Scientist: What is the target?

Colleague: A SpoIIAA-like protein from Jannaschia rubra. The sequence may cover just one domain.

Scientist: And the site?

Colleague: Mainly two helical stretches, with neighbouring strands and loops, offering both hydrophobic and charged side chains. All structures and outcomes here are computed, not measured.

Scientist: The target sequence is: MYEKLDAPENVWAIRLSGDLDRADIDAIYADLDGLLKSQRSIGAVVDFEGFNDASRDAVAADIRHELGLLGNLMQFRRLAVLTDKTWLGYIFERLDPIVPTLDIRIFPFGSAPEAIDWAADI

The starting binder is: SPLEELADFMDERLRKLEEIVGPDDPDAKKTRELNEEFRRSVEAGTPPPPEVRAAAPIHGLFGEAILPQ

Here is the predicted structure of the unmutated complex.
């Protein structure tokens, strides 16, 4: 399941917990789509602390939603990911110099308020 | 390398999509095209095209779902 976190109007902030199914993925992206229609530029925050797994149908749905977002790329200014997988930080650091309008940062678990504040400063 | 690990992860996500929708599905074909362009850029040591670069962070949203269970 997912939880929408308290955040400024220009920030899409969610926490993932337990196992995600297709319906969870569809709801997550419906919330994001709503924000993208109302805001010229957004910050995004995804907190993985409680996350366990996603079904194959959820992964397939996620990929299809991601493809649909390619037309909205310029609306994303900051992406904060709360994770303990430090290799993601290394990868995003290498991508960041290539896409100067999008900043990506990894935050440790428990830092959601800091991540939201950072993502809002756009 | 970390970039090769990301490319492998993107291909595993593609395999899961293809198992459900088939390899000829338009979304599966588009995902394959993006993954192939990303891997070519990794092998050449060059920046990937903008569309491919932007797709990589989005793919990472659920990267933890596939990595160690």
């Amino acid at each position: 399941m997912y939880e929408k976190l308290d955040a400024p109007e220009n920030v899409w902030a969610i926490r993932l917990s337990g196992d995600l199914d297709r319906a969870d993925i569809d709801a997550i992206y419906a919330d994001l789509d709503g924000l993208l229609k109302s805001q010229r530029s957004i910050g995004a925050v995804v907190d993985f602390e409680g996350f366990n797994d996603a079904s194959r149908d959820a992964v397939a749905a996620d990929i299809r939603h991601e493809l649909g977002l390619l037309g909205n790329l310029m609306q994303f200014r900051r992406l904060a990911v709360l994770t303990d997988k430090t290799w993601l930080g290394y990868i995003f650091e290498r991508l960041d110099p290539i896409v100067p309008t999008l900043d990506i940062r990894i935050f440790p678990f428990g830092s959601a308020p800091e991540a939201i504040d950072w993502a809002a400063d756009i | 390398s970390p970039l090769e690990e990301l490319a492998d992860f993107m291909d595993e996500r593609l395999r899961k999509l293809e198992e459900i929708v088939g390899p000829d599905d338009p979304d599966a074909k588009k995902t394959r095209e993006l993954n192939e362009e990303f891997r070519r850029s990794v092998e050449a040591g060059t920046p990937p095209p903008p569309e491919v670069r932007a797709a990589a962070p989005i793919h990472g949203l659920f990267g933890e779902a596939i990595l160690p269970q």

What does the binder edit Pro57Val do in round one?

Colleague: It makes a better predicted binder and is carried forward. In the binder's third helix, proline rests against target Leu95 and Ile104, whereas valine meets Phe92, Ile98 and Ile104. A branched hydrocarbon probably suits this greasy patch, and valine restores the backbone NH that proline lacks.

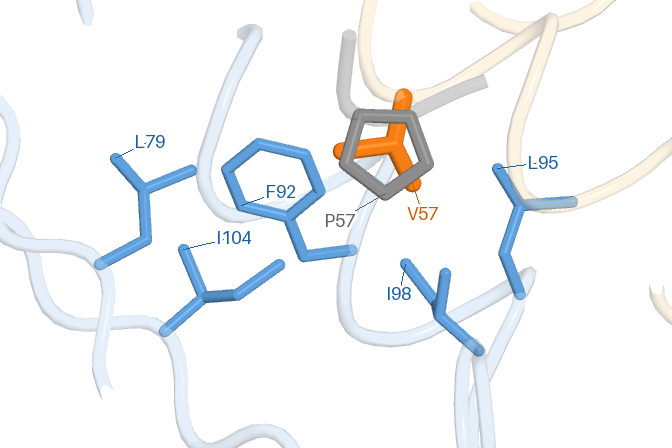
Pro57Val near target Phe92, Ile98 and Ile104, with the old side chain gray, the new one orange and target residues blue. Dashes in these pictures mark polar contacts in a single prediction; the description keeps to bonds found in a majority of the models.

Scientist: Round two combines Asp25Trp, Ala54Met, Leu61Lys and Phe62Arg. How does it compare with the best design so far?

Colleague: It ranks far lower, with no reliable placement on the target. Beforehand, binder Asp25 pairs with target Arg64, Ala54 touches target Leu73, Leu61 nestles against target Val46, Phe48 and Val81, and Phe62 meets target Asp62. Burying positive charge is a plausible cause, but no edit is isolated.

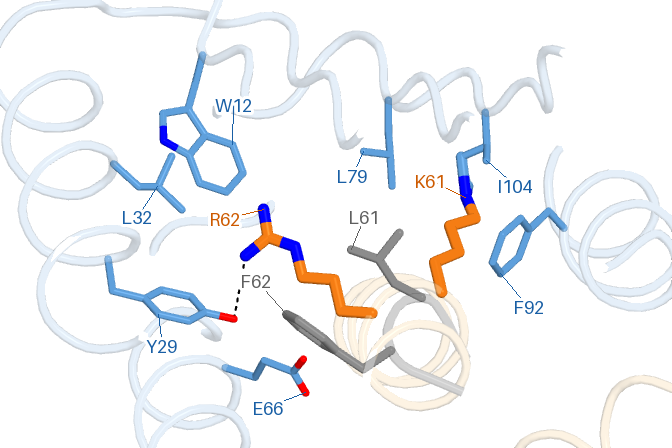
Phe62Arg and Leu61Lys, with target residues including Tyr29, Glu66 and Phe92.

Scientist: What about Ala55Trp?

Colleague: That outperforms in silico by a wide margin, and it stays. Alanine, in the third helix, only grazes target Leu70, while tryptophan spreads over Glu66, Leu67 and Leu70, probably burying more nonpolar surface. Binder Glu64 and Leu67 also gain backbone hydrogen bonds to target Lys85.

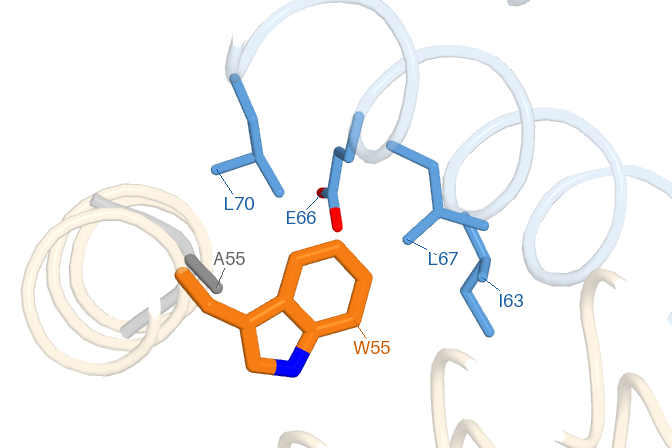
Ala55Trp beside target Glu66, Leu67 and Leu70.

Scientist: And Ile58Phe, on the same helix?

Colleague: It ranks lower. Isoleucine touches target Glu66, and phenylalanine adds Leu69, Leu70 and Phe76, but the backbone bonds to target Lys85 disappear. Perhaps the ring crowds binder Trp55, since both reach for target Leu70.

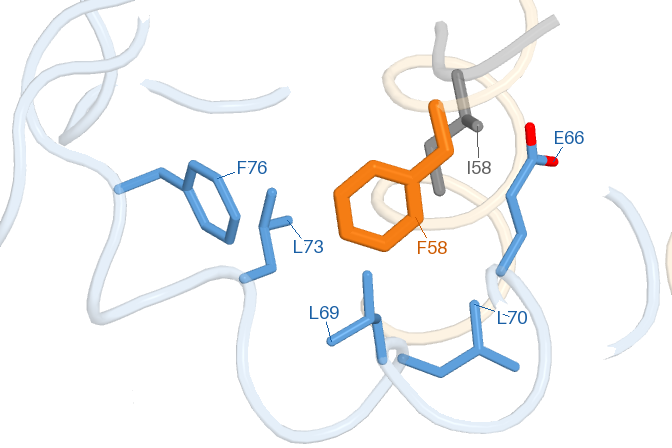
Ile58Phe among target Glu66, Leu69, Leu70 and Phe76.

Scientist: How does Trp55Val fare?

Colleague: It is a much poorer predicted binder. Valine keeps target Leu70 but gives up Glu66 and Leu67, and the bonds to target Lys85 go too. In this setting, a small side chain seems to leave too much surface uncovered.

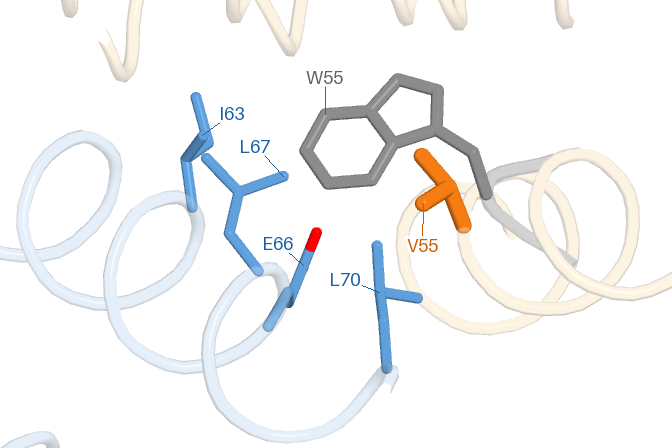
Trp55Val beside target Glu66, Leu67 and Leu70.

Scientist: Round six is Arg13Tyr, in the first helix. What happens?

Colleague: It ranks about level, so arginine stays. Tyrosine preserves the packing on target Val59 and Ile63 but loses the salt bridges to Asp62 and Glu66. New contacts elsewhere, such as binder Leu6 with target Leu95, may compensate.

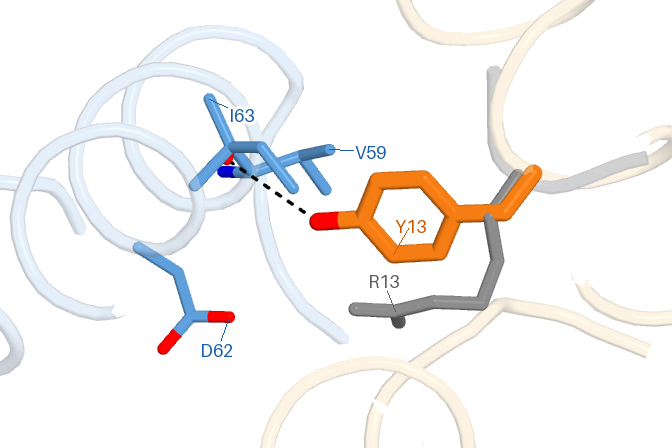
Arg13Tyr near target Val59, Asp62 and Ile63, with the old binder laid onto the new pose.

Scientist: What does Pro2Ala do?

Colleague: It is expected to hurt. At the start of the first helix, proline lies against target Trp87 and Tyr90, while alanine touches Tyr90 and Ile91. Proline's rigid ring may fit the aromatic surface better, or help start the helix.

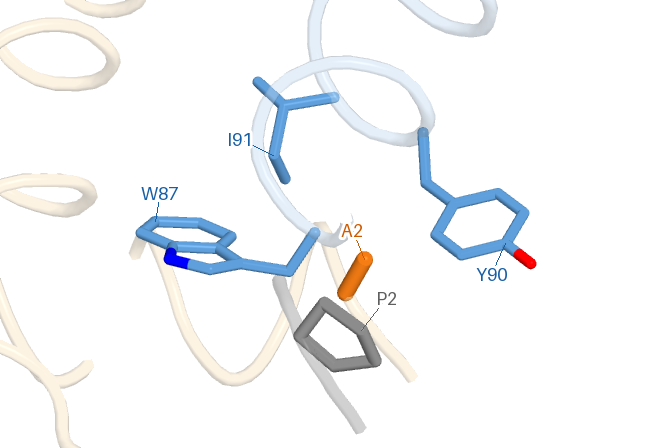
Pro2Ala beside target Trp87, Tyr90 and Ile91.

Scientist: And Leu3Val, Leu34Gln, Leu61Lys and Ile66Glu together?

Colleague: They underperform badly in silico, and the bound pose becomes uncertain. Originally, binder Leu3 contacts target Ile91 and Arg94, Leu34 brushes target Leu67 and Leu70, Leu61 meets target Leu79 and Leu88, and Ile66 covers target Phe51. Polar replacements probably suit these spots poorly. Leu61Lys also features in round two, making it a suspect, though an unproven one.

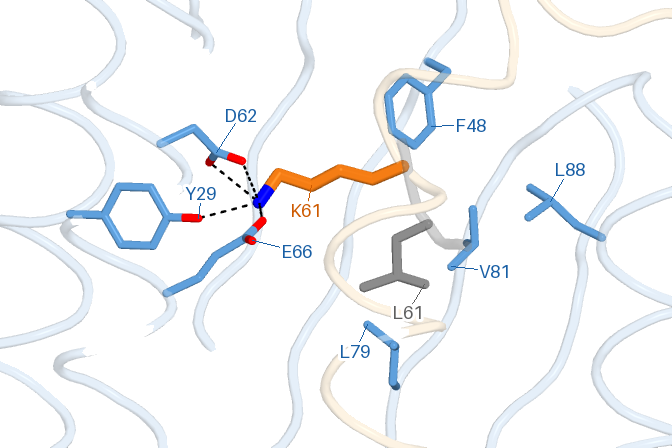
Leu61Lys, with target residues including Phe48, Leu79, Val81 and Leu88.

Scientist: What about Glu64Pro, late in the third helix?

Colleague: The result is a poorer predicted binder. Glutamate hydrogen-bonds to target Thr83 and the backbone of Leu88, and its own backbone bonds to Lys85. Proline only makes nonpolar contact with target Phe48 and Leu88. Having no backbone NH, it may also distort the helix.

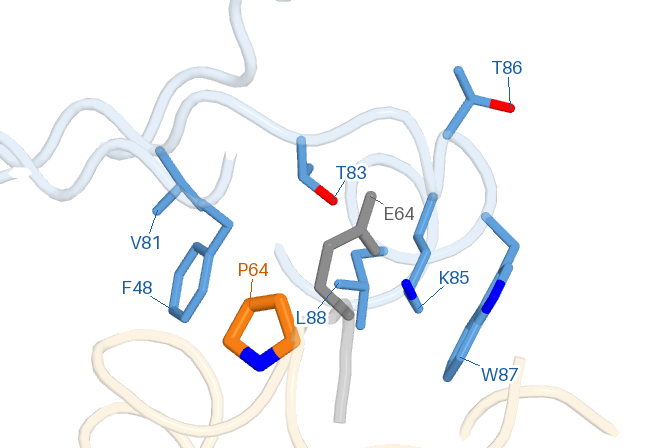
Glu64Pro among target Phe48, Thr83, Lys85 and Leu88.

Scientist: Round ten brings Phe38Tyr, in the second helix. What is the verdict?

Colleague: It performs much the same in silico and is not kept. Phenylalanine skims target Leu95, and tyrosine sits more firmly against it. The backbone bonds to target Lys85 vanish here too, so losing them need not be costly.

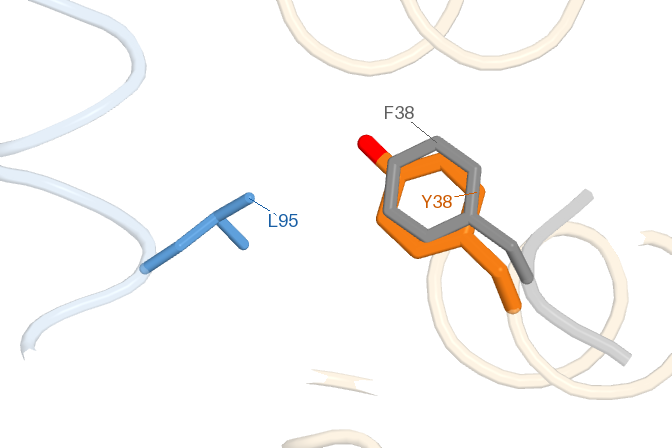
Phe38Tyr next to target Leu95.

Scientist: How do Leu3Lys, Glu5Tyr, Ile66Met and Pro68Asn do?

Colleague: Together they rank far lower. Binder Tyr5 gains packing on target Trp87, but Lys3 loses leucine's hold on target Ile91 and Arg94. Position 66 trades target Phe51 for Val59, and position 68 drifts from target Trp87 toward Asn52 and Asp53. Lost hydrophobic packing may be responsible, though the edits cannot be separated.

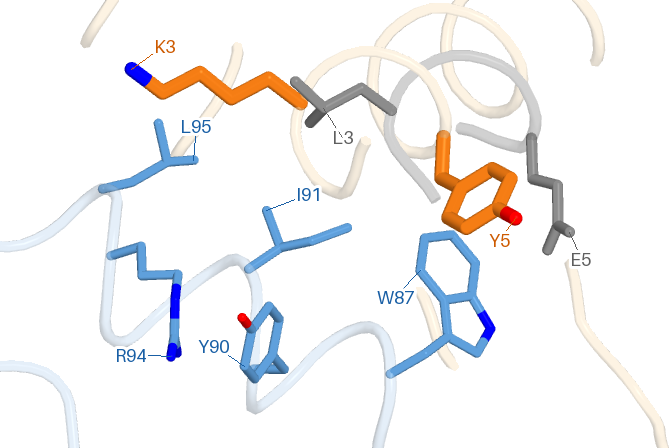
Leu3Lys and Glu5Tyr near target Trp87, Ile91, Arg94 and Leu95.

Scientist: And Glu19Ser, Trp55Val, Ile58Phe and Glu64Ala?

Colleague: This combination ranks higher and becomes the best design so far. Binder Ser19 gives up a salt bridge to target Arg56, Val55 retains only target Leu70, and Phe58 covers target Glu66 and Leu69. Ala64 loses glutamate's hydrogen bonds but still rests on target Lys85 and Leu88.

Scientist: Yet Trp55Val and Ile58Phe each rank lower alone. Why the difference?

Colleague: They lie a helical turn apart, so valine may make room for phenylalanine, which covers nearby surface instead. Alanine also favors a helix and removes a negative charge near target Asp84. Both ideas are inferences, and no single edit can take the credit.

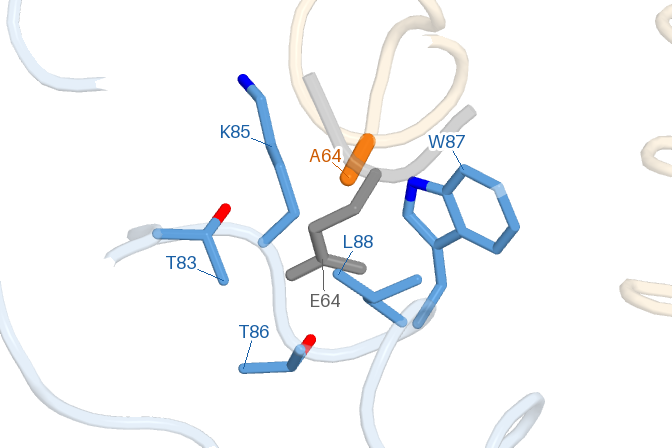
Glu64Ala beside target Thr83, Lys85 and Leu88.

Scientist: What does Arg13Tyr do in this design?

Colleague: Here it is expected to hurt a great deal. Tyrosine touches target Ile63 and hydrogen-bonds to Asp62, but loses Val59 and both salt bridges. Those bridges also go in round six without a penalty, so their value seems to depend on the surrounding design.

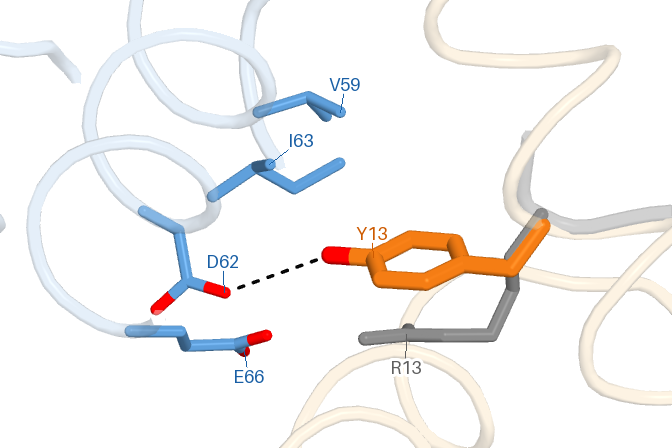
Arg13Tyr near target Asp62, Ile63 and Glu66, with the old binder laid onto the new pose.

Scientist: And Pro2Ala on the same background?

Colleague: It ranks much lower. Alanine keeps target Tyr90 and adds Arg94, while binder Leu3 loses target Ile91, and binder Pro48 and Arg53 lose target Leu95. Proline may help position the first helix, though the contacts hardly explain so large a drop.

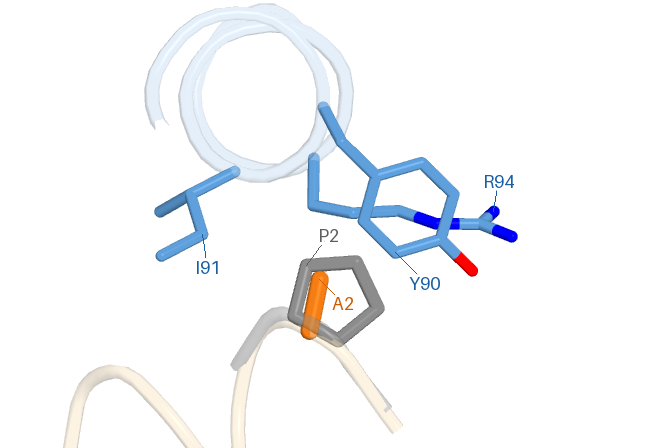
Pro2Ala near target Tyr90, Ile91 and Arg94, with the old binder laid onto the new pose.

Scientist: Round fifteen is Pro47Arg, in the loop before the third helix. How does it rank?

Colleague: About the same, so proline remains. It has no lasting target contact, whereas arginine hydrogen-bonds to the backbone of target Arg94, Asp96 and Pro97. Such bonds may gain little because they replace bonds to water and tie down a flexible side chain.

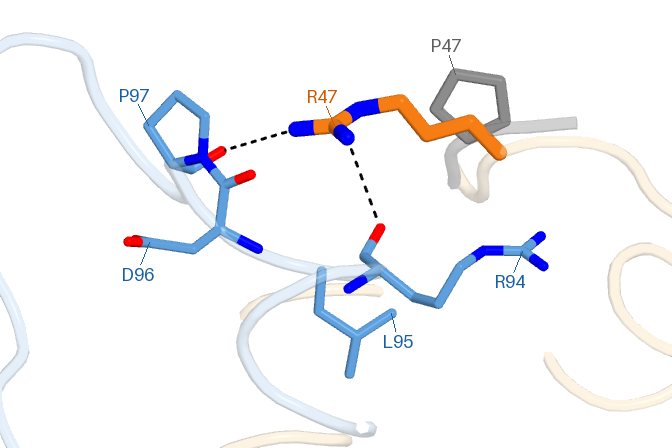
Pro47Arg beside target Arg94, Asp96 and Pro97.

Scientist: What about Gln69Asn, at the binder's C-terminus?

Colleague: It is expected neither to help nor to hurt, and is left out. Both amides lie against target Lys85, and asparagine adds hydrogen bonds to Thr86. Polar contacts at a chain end are probably worth little.

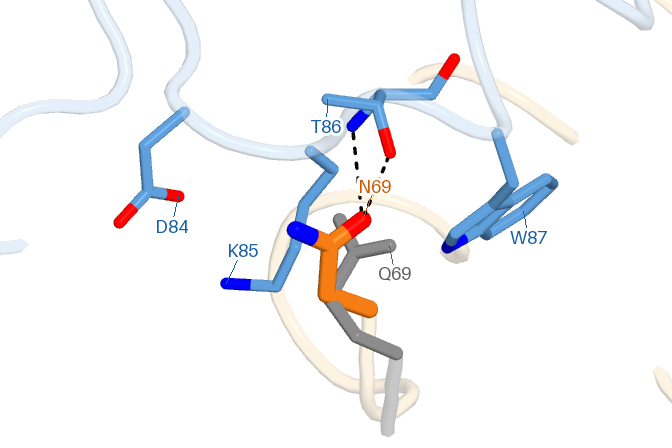
Gln69Asn near target Lys85, Thr86 and Trp87.

Scientist: And its neighbour, Pro68Arg?

Colleague: That gives a far poorer predicted binder. Proline is only just in contact with target Trp87, and arginine with Asn52 and Lys85, so direct contacts explain little. Proline may stiffen the tail, and arginine brings positive charge near a lysine.

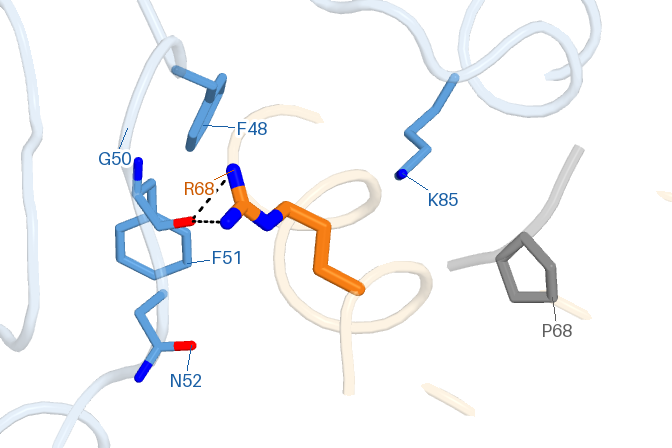
Pro68Arg near target Asn52 and Lys85, with the old binder laid onto the new pose.

Scientist: What comes of Leu6Ala, Leu67Met, Pro68Leu and Gln69Ser?

Colleague: The set underperforms heavily in silico. Binder Ala6 no longer reaches target Ile91, and binder Leu3 loses target Ile91 and Arg94. Met67 keeps target Trp87, Leu68 meets target Lys85 and Trp87, and Ser69 leaves target Lys85 to bond with the backbone of target Asn52. Weaker first-helix packing or the missing proline could each contribute.

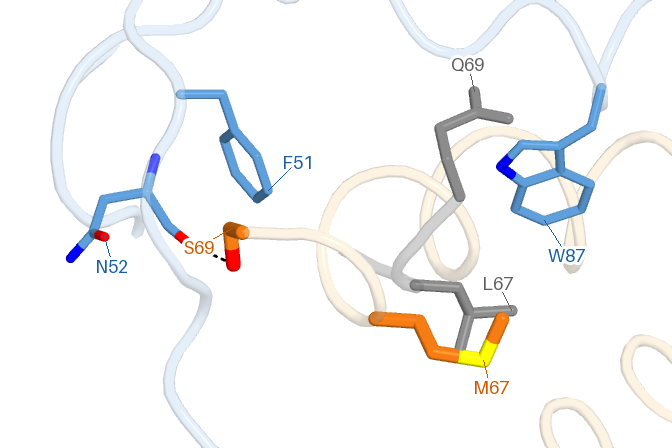
Gln69Ser and Leu67Met near target Phe51, Asn52 and Trp87, with the old binder laid onto the new pose.

Scientist: Which design is best overall?

Colleague: The one from round twelve, which ranks far higher than the start and has a confidently predicted interface. Its net edits are Glu19Ser, Ala55Val, Pro57Val, Ile58Phe and Glu64Ala.

Its sequence is: SPLEELADFMDERLRKLESIVGPDDPDAKKTRELNEEFRRSVEAGTPPPPEVRAVAVFHGLFGAAILPQ

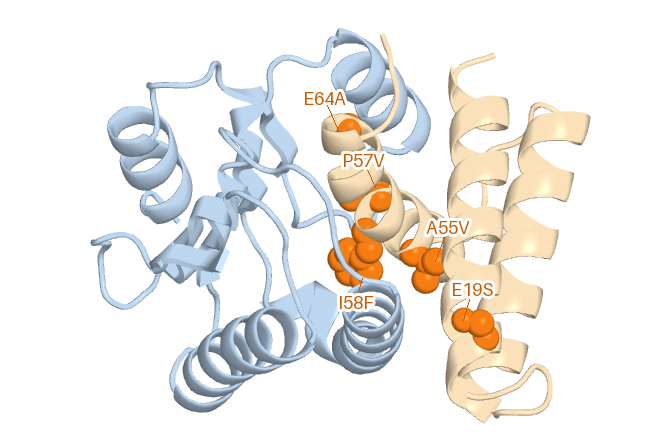
The final complex, with the target pale blue, the binder pale orange and side chains that differ from the start as orange spheres.

Scientist: So what does this target want from a binder?

Colleague: The predictions favor a largely hydrophobic third helix. Binder Val57 covers target Phe92, Leu95 and Ile98, while binder Leu61, Phe62 and Ile66 pack around target Phe48 and Phe51. Near target Glu66 and Leu70, one large aromatic at binder position 55 or 58 appears preferable to two or none. At binder position 64, alanine fits the best combination.

On the first helix, they favor Pro2, leucines at 3 and 6 against target Ile91, and Arg13 facing target Asp62 and Glu66. Pro68 is worth keeping in the tail.

They argue against proline at binder positions 57 and 64 and, less directly, against charges at 3, 61, 62 and 66. Extra hydrogen bonds from the loops bring no predicted gain, and an edit's effect can change with the design around it.